Target: winged helix-turn-helix transcriptional regulator from Treponema parvum, MDIEKIYNAFREEIPVFTAFSDDERFKLFLRILQAGETGIHVNAVKALSHLSRPAVSHHLKILKTCGLIDFRKSGTKIYYYVSCKDKFSKLKKNLSILSQGIQDTDLEEIASSDEIKEILGSDK

Starting binder: QNESEEEIEEFESILKEEVSNIIIIFANISSDDEEFKRIIKKAARALENGDFADAIRYLIELEKIIEQ

Computed backbone of the complex, before any changes:
């Protein structure tokens, strides 16, 4: 298993993961995702948040810069929508391939860390 | 069905699988480092509680430890 390839794949996604590391920013992302393909008016996003208007604008800028959301104009109105599903599908495929390779070589040693597997499997 | 609930469930499922895979990969890399193991456990617990921001924050801490 090429550990350096694993780190490089994760390191390429750190800006995206960093965008999700703030609770309020992640909540805003989920609210935009909830609006579906039509998106949500910028004023409605701000009205749904307890954060100040500049704070919401700051979070939206971060989410857009990372490629997680985008906006479209309809007349004078701005609608935000989630634009990242292809990006996460590609990342999921890459990580699943690497995770399966580890599983093929030594999941039994990782399973000696039974506490981690128990935690991850506890949704049963 | 283009319900917003389905969109959220699909995204959370994808994110949970991705973060789970990263945790498994990192657990395989550093079985001997106690600080690394402790942070992996925190990431796994946060993920199972649905605290995606916390889980991701812990993974970023792990990357910093590996970078040293």
């Amino acid at each position: 298993m090429d550990i350096e390839k694993i780190y490089n794949a994760f390191r390429e996604e750190i800006p995206v993961f960093t965008a999700f590391s703030d609770d309020e920013r992640f909540k805003l992302f989920l609210r935009i995702l909830q609006a579906g393909e039509t998106g949500i008016h910028v004023n409605a996003v701000k009205a749904l948040s307890h954060l100040s208007r500049p704070a919401v604008s700051h979070h939206l800028k971060i989410l857009k810069t990372c490629g997680l959301i985008d906006f479209r104009k309809s007349g004078t109105k701005i609608y935000y929508y989630v634009s990242c599903k292809d990006k996460f599908s590609k990342l999921k495929k890459n990580l699943s391939i690497l995770s399966q390779g580890i599983q093929d070589t030594d999941l039994e040693e990782i399973a000696s860390s039974d506490e981690i597997k128990e935690i991850l499997g506890s949704d049963k | 069905q283009n319900e917003s609930e389905e969109e959220i469930e699909e995204f959370e499922s994808i994110l949970k699988e991705e973060v789970s895979n990263i945790i498994i990969i990192f657990a395989n890399i550093s079985s001997d480092d106690e600080e690394f193991k402790r942070i992996i456990k925190k990431a796994a617990r946060a993920l199972e509680n649905g605290d995606f921001a916390d889980a991701i924050r812990y993974l970023i801490e792990l990357e910093k430890i590996i970078e040293q």

Everything below, structures and binding outcomes alike, was computed with a structural model; the effects are plausible, but nobody has measured them.

### Trial 1: E63Y

Glu63 sits on the binder's third helix, where it packed on the target's Phe10 and Ile14 and formed a salt bridge with Arg11. The swap put a tyrosine there. Following E63Y, the binder was predicted to bind the target about as strongly as before, so the working design stayed as it was. Tyr63 still packed on Phe10, Arg11 and Ile14. Its aromatic ring probably made up for the lost salt bridge.

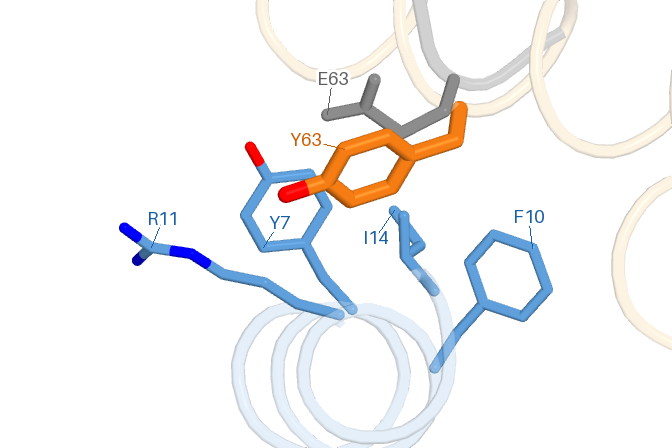
Close-up of E63Y, with the old side chain gray, the new one orange and target residues Tyr7, Phe10, Arg11 and Ile14 blue. Dashes in these pictures mark polar contacts in a single prediction; the text goes by what most predictions agree on, which may be fewer bonds.

### Trial 2: L15E and E18P

Both swaps fall on the first helix. Leu15 packed on the target's Phe26, and Glu18 on Leu95. Together, L15E and E18P likely disfavored complex formation, according to the model, and neither was kept. No reliable placement came out, so there are no new contacts to read. Glutamate brings charge to a greasy contact and proline tends to break helices; either could be to blame, and this trial can't separate them.

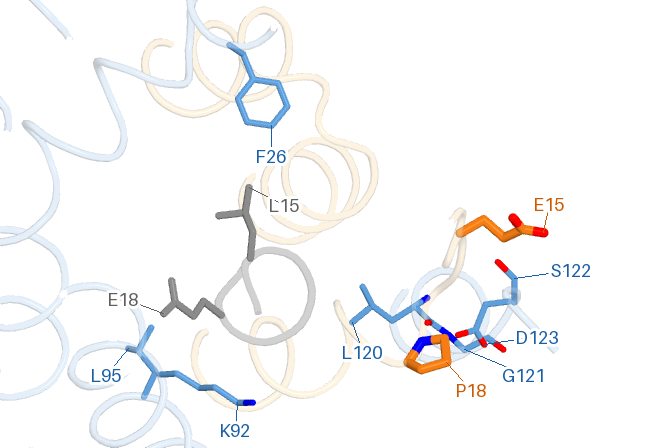
Close-up of L15E and E18P, the variant laid onto the earlier design's pose, with target residues including Phe26, Lys92 and Leu95.

### Trial 3: F11Y and I60F

Phe11, on the first helix, reached into a greasy group on the target: Phe20, Phe26, Phe29, Leu33 and Phe88. Ile60, on the third helix, packed on Thr18. The variant assessed here carried both swaps, and its predicted binding was weaker than that of the working design, which stayed in place. The model gave no trustworthy pose. F11Y adds a polar hydroxyl and I60F adds bulk, so either might have hurt.

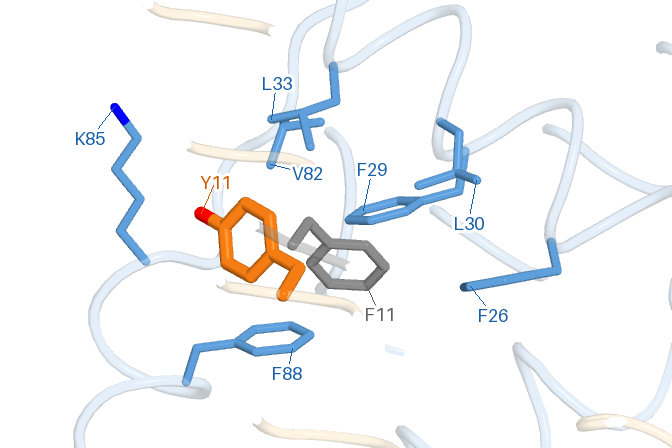
Close-up of F11Y, with target residues including Phe26, Phe29, Leu33 and Phe88.

### Trial 4: I23M

Ile23, on the first helix, packed on the target's Leu120. The predicted binding call for I23M was no change, and the working design carried on without it. Met23 held no lasting contact with the target. Elsewhere, Lys41 lost its salt bridge with Glu115, while Glu63 picked up a hydrogen bond to Tyr7. The Leu120 contact was probably worth little by itself.

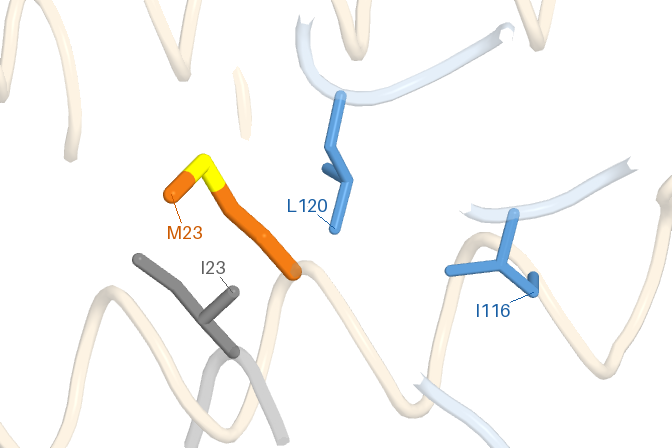
Close-up of I23M, with target residues Ile116 and Leu120.

### Trial 5: N28D and K41R

Asn28, near the end of the first helix, packed on the target's Ile110. Lys41, on the second helix, packed on Glu115 and paired with it in a salt bridge. Here's the takeaway for N28D with K41R: predicted binding deteriorated, and both swaps were dropped. The interface wasn't resolved with any confidence. K41R keeps the positive charge, whereas N28D adds a negative one beside a greasy residue, which may be the costlier change. The pair doesn't prove it.

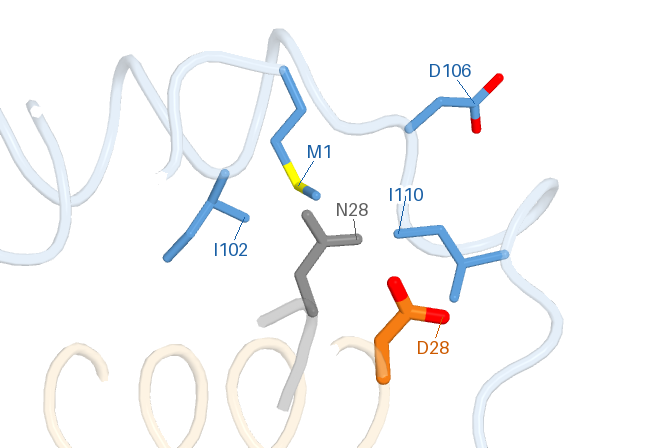
Close-up of N28D, with target residues Met1, Ile102, Asp106 and Ile110.

### Trial 6: L59F

Leu59, on the third helix, packed on the target's Phe10. With L59F, the binder's modelled hold on the target loosened, and the leucine stayed in the working design. No dependable arrangement was found for Phe59, so its contacts are unknown. Phenylalanine is bulkier than leucine, and there may not have been room for it.

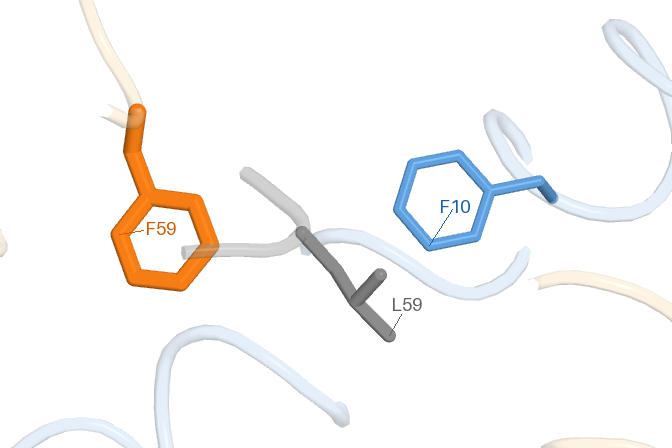
Close-up of L59F, the variant laid onto the earlier design's pose, with target residue Phe10.

### Trial 7: E6I

Glu6 lies in the loop leading into the first helix and had no lasting contact with the target. Following E6I, the binder was predicted to bind far more strongly, and the swap was carried forward into the working design. Ile6 packed on the target's Leu33, Cys84 and Phe88. Nearby, Glu10 and Ile14 also gained contact with Phe88. Trading an idle charge for a greasy side chain beside a greasy patch likely explains much of the gain.

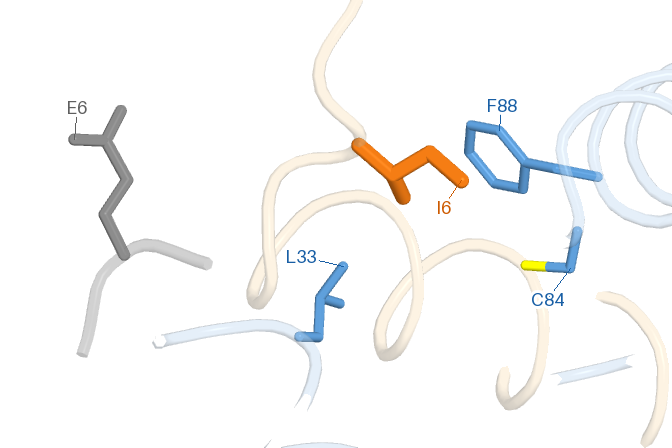
Close-up of E6I, the old binder laid onto the new pose, with target residues Leu33, Cys84 and Phe88.

### Trial 8: I25L and I40L

In the updated working design, Ile25 on the first helix packed on the target's Met1, Ile6, Leu98, Gly101 and Ile102. Ile40, on the second helix, had no steady contact. I25L and I40L together likely disfavored complex formation, the model suggested, so both isoleucines stayed. Leu25 kept Ile6 and added Tyr7 but lost the rest, while Leu40 still touched nothing. The contacts point to position 25, where the differently branched side chain perhaps fitted less well, though the swaps weren't tested apart.

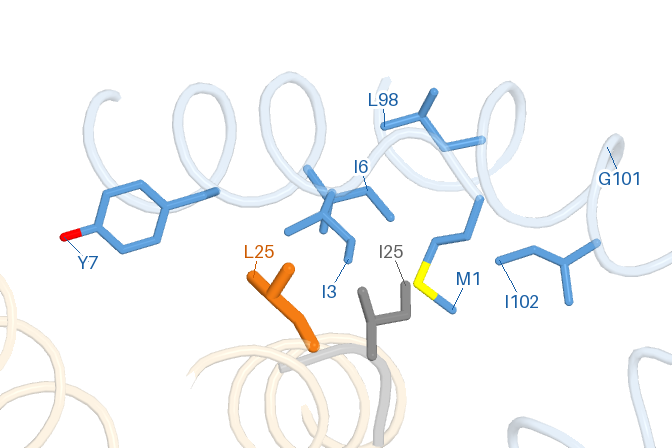
Close-up of I25L, with target residues including Met1, Ile6, Tyr7, Leu98 and Ile102.

### Trial 9: I8V and E18M

Both positions are on the first helix. Ile8 packed on the target's Leu33 and Gln34. Glu18 touched Glu13, Leu91 and Leu98, with its negative charge close to Glu13's. The variant with both swaps had stronger predicted binding than the working design and replaced it. Val8 kept its contacts and added Leu30. Met18 packed on Glu13, Phe17, Leu91, Asn94, Leu95 and Leu98. Losing the like-charge clash and gaining greasy contact at 18 probably helped, but the two swaps share the credit.

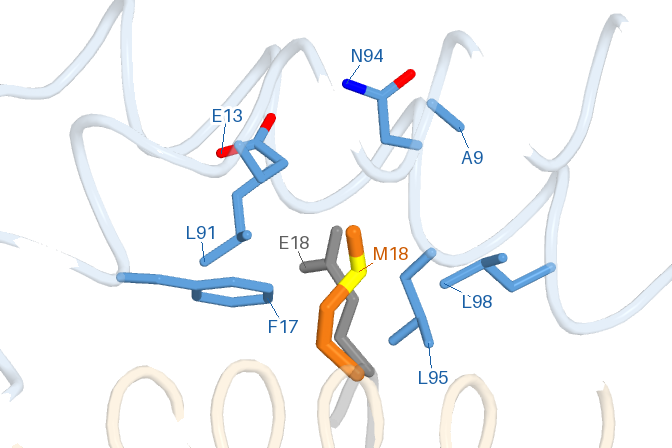
Close-up of E18M, with target residues including Glu13, Phe17, Leu91, Leu95 and Leu98.

### Trial 10: F11R and I24L

Phe11 now packed on the target's Phe20, Phe29, Leu33 and Phe88. Ile24, further along the same helix, packed on Leu107, Glu115, Ile116 and Ile119. The predicted binding call for F11R with I24L was a large loss, and the working design didn't change. Arg11 kept only Leu33 and Phe88; Leu24 kept Leu107 and added Ile102. A charged side chain among aromatic ones is a likely cause, though I24L also cost contacts.

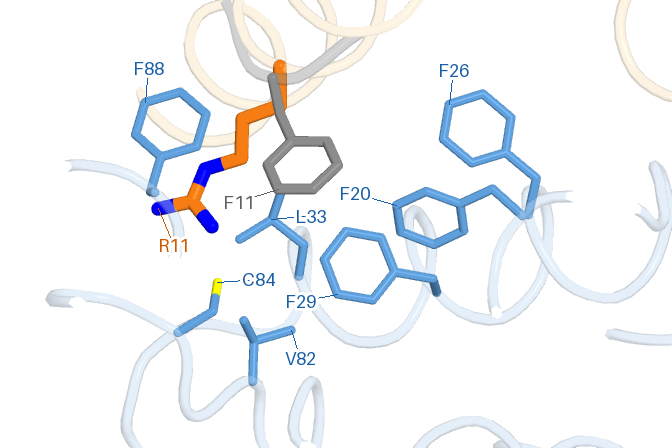
Close-up of F11R, with target residues including Phe20, Phe29, Leu33 and Phe88.

### Trial 11: E5R and E48V

Glu5, in the leading loop, packed on the target's Gly36 and Glu37 and hydrogen-bonded to Glu37's backbone, despite the like charge there. Glu48, on the second helix, packed on Leu120. Here's the takeaway for E5R with E48V: predicted binding held about steady, and neither was adopted. Arg5 had no steady contact, while Val48 packed on Leu107 and Glu108. Glu5's contacts may have been worth little given the nearby like charge.

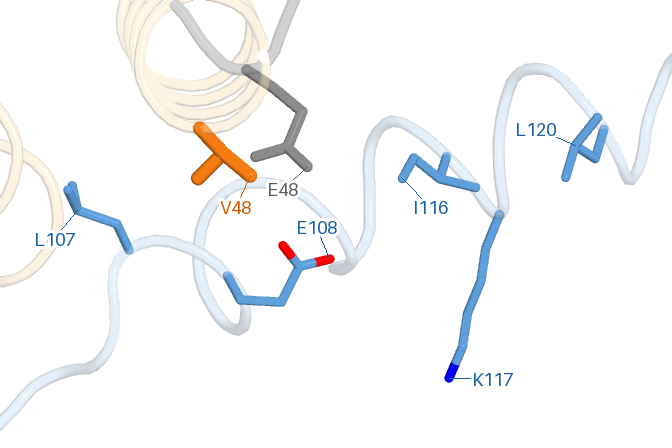
Close-up of E48V, with target residues including Leu107, Glu108 and Leu120.

### Trial 12: D51N

Asp51 sits in the loop before the third helix and had no steady contact with the target. With D51N, the binder's predicted hold was essentially unchanged, and the working design kept its aspartate. Asn51 made no steady contact either. Removing a charge that far from the target probably had little to act on.

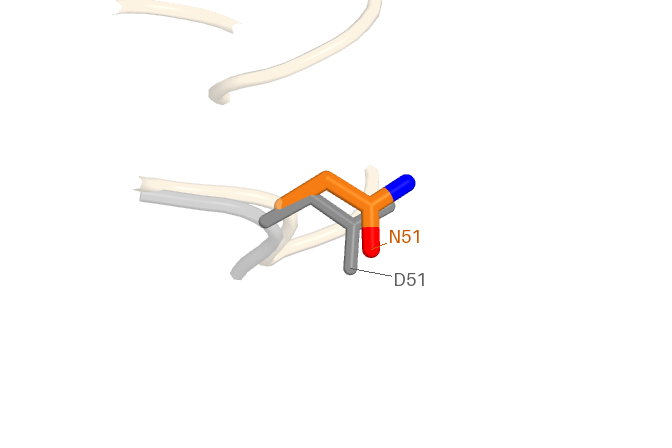
Close-up of D51N, with no target residue close enough to be drawn.

### Trial 13: E63H

Glu63 came up again, still packed on the target's Phe10, Arg11 and Ile14 and salt-bridged to Arg11. Following E63H, the binder was predicted to bind about as strongly as before, and the working design stood. His63 kept Phe10 and Ile14 but lost the salt bridge. As with tyrosine in the first trial, a ring packing here seems to be enough.

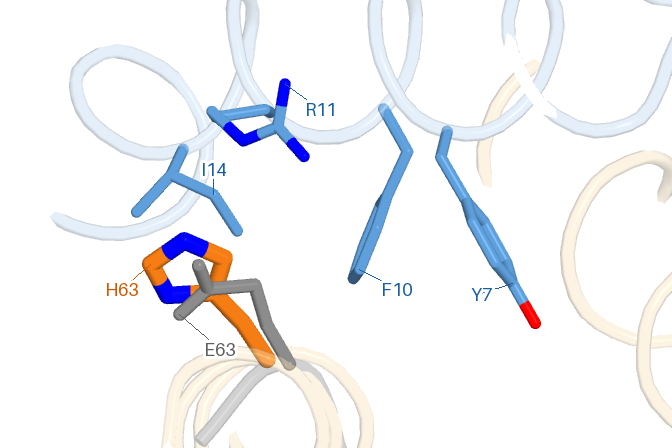
Close-up of E63H, with target residues Tyr7, Phe10, Arg11 and Ile14.

### Trial 14: K41R

Lys41, on the second helix, now formed a salt bridge with the target's Asp123. K41R likely left complex formation about unaffected, by the model's estimate, so lysine was retained. Arg41 kept the salt bridge and also packed on Asp123, as expected when one positive charge replaces another. This shifts suspicion for the fifth trial toward N28D, although the working design had changed since.

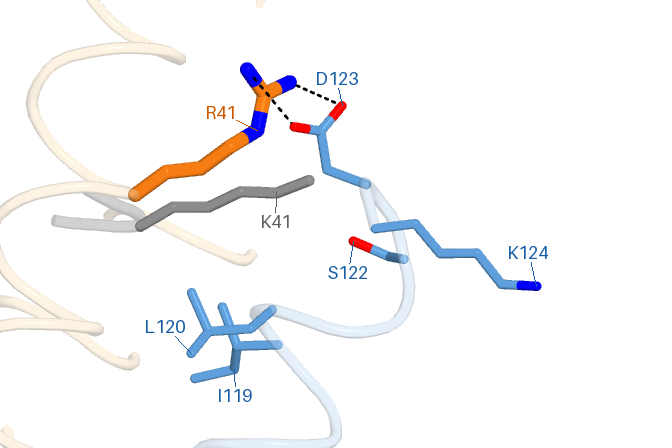
Close-up of K41R, with target residues including Ile119, Leu120 and Asp123.

### Trial 15: N21L

Asn21, on the first helix, packed on the target's Leu98 and Ile102 and hydrogen-bonded to Ser99. The N21L variant's predicted binding was about on par with that of the working design, which kept its asparagine. Leu21 packed on Leu95, Leu98, Ser99 and Ile102. Extra greasy contact probably offset the lost hydrogen bond.

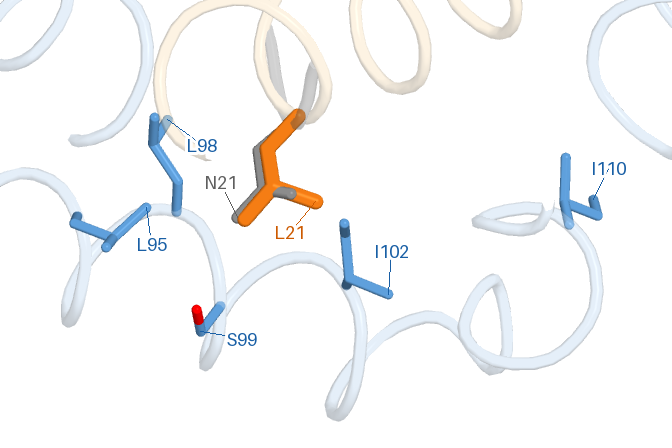
Close-up of N21L, with target residues including Leu95, Leu98, Ser99 and Ile102.

### Trial 16: F11G

This swap stripped Phe11 of its side chain, and with it the packing on the target's Phe20, Phe29, Leu33 and Phe88. The predicted binding call for F11G was a large loss, and the phenylalanine stayed. Gly11 only grazed Phe88 and Leu91, and Ile6 lost Leu33. Here the swap stood alone, so the missing aromatic side chain is the likely cause.

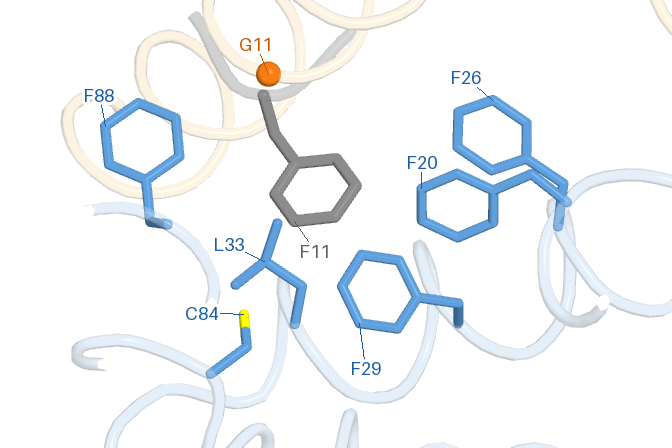
Close-up of F11G, with target residues including Phe20, Phe29, Leu33 and Phe88.

### Trial 17: I22F

Ile22, on the first helix, packed on the target's Phe10, Phe17 and Leu98. Here's the takeaway for I22F: predicted binding held about steady, and the working design went on with isoleucine. Phe22 kept all three contacts and added Ala9, but the salt bridges from Lys41 and Glu63 disappeared. The larger greasy side chain evidently fits in the model, with no net benefit.

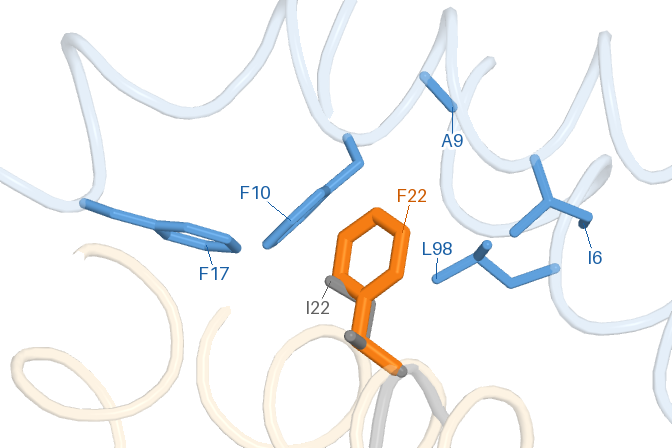
Close-up of I22F, with target residues including Ala9, Phe10, Phe17 and Leu98.

### Trial 18: E48S

Glu48 packed on the target's Leu120. With E48S, the binder's predicted hold was about unchanged, and glutamate remained. Ser48 is smaller and had no steady contact; Lys41's salt bridge with Asp123 went too. Those contacts probably contribute little.

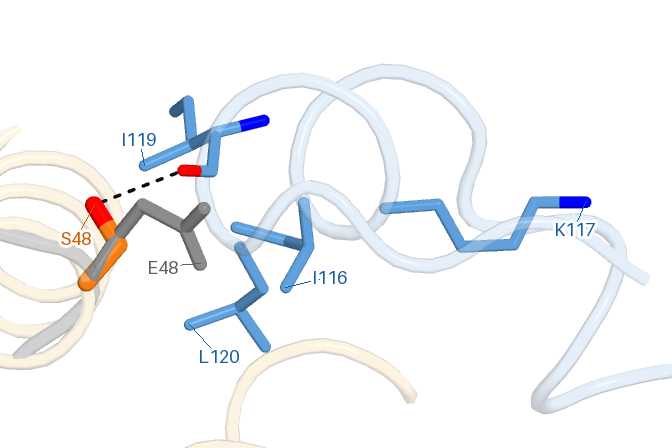
Close-up of E48S, with target residues Ile116, Lys117, Ile119 and Leu120.

### Trial 19: M18A and E48R

Met18 packed on the target's Glu13, Phe17, Leu91, Asn94, Leu95 and Leu98, and Glu48 on Leu120. Following M18A with E48R, the binder was predicted to bind far more weakly, and both swaps were rejected. The pose shifted. Ala18 kept only Leu95 and Leu98, while Arg48 packed on Ile119 and hydrogen-bonded to Ser122. Alanine's small size is the likelier problem, since position 48 had tolerated other swaps, but E48R wasn't tried alone.

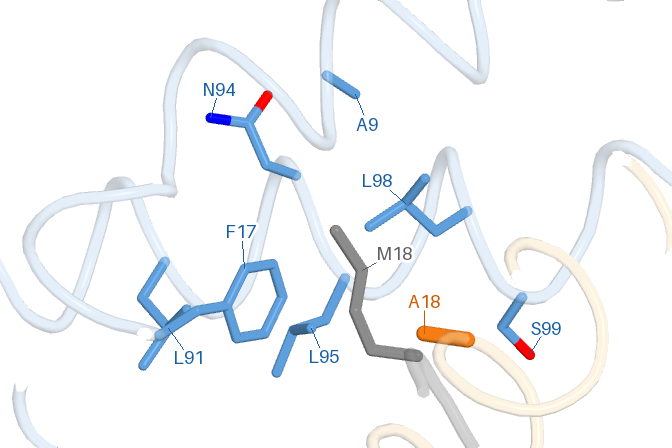
Close-up of M18A, with target residues including Phe17, Leu91, Asn94, Leu95 and Leu98.

### What this target wants from a binder

The best design overall was the one from the ninth trial: the starting binder plus E6I, I8V and E18M. Its predicted binding was far stronger than the start's.

Final binder: QNESEIEVEEFESILKEMVSNIIIIFANISSDDEEFKRIIKKAARALENGDFADAIRYLIELEKIIEQ

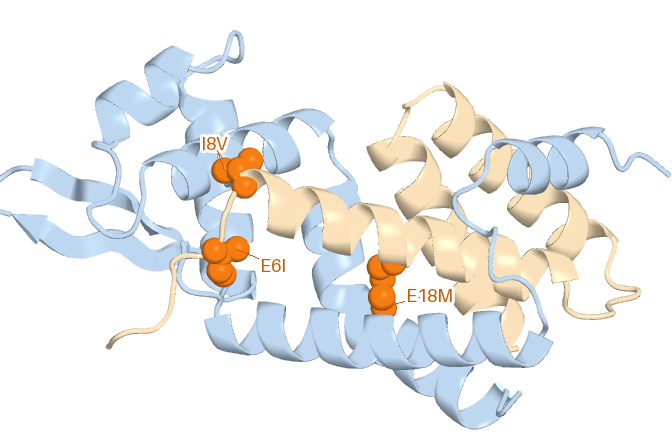
The whole final complex, target pale blue and binder pale orange, with the side chains that differ from the start as orange spheres.

The predictions favor a greasy first helix and lead-in loop. Position 11 wants phenylalanine against the target's Phe20, Phe29, Leu33 and Phe88: glycine alone was very costly, and tyrosine and arginine both appeared in losing pairs. Position 6 wants a greasy side chain near Leu33, Cys84 and Phe88. Position 18 seems to want a long, uncharged one such as methionine, though every swap there came with a partner. Isoleucine looks preferable at 25, with the same caveat, and leucine at 59, where phenylalanine lost on its own.

Other positions are forgiving. Position 63 took tyrosine or histidine, 41 took arginine, 21 took leucine and 22 took phenylalanine, all with little predicted change. Positions 23, 48 and 51 also look tolerant, with arginine at 48 unresolved.

What to avoid is charge or lost bulk in the greasy core around position 11, and probably proline within the first helix. Extra salt bridges at the rim appear to buy little.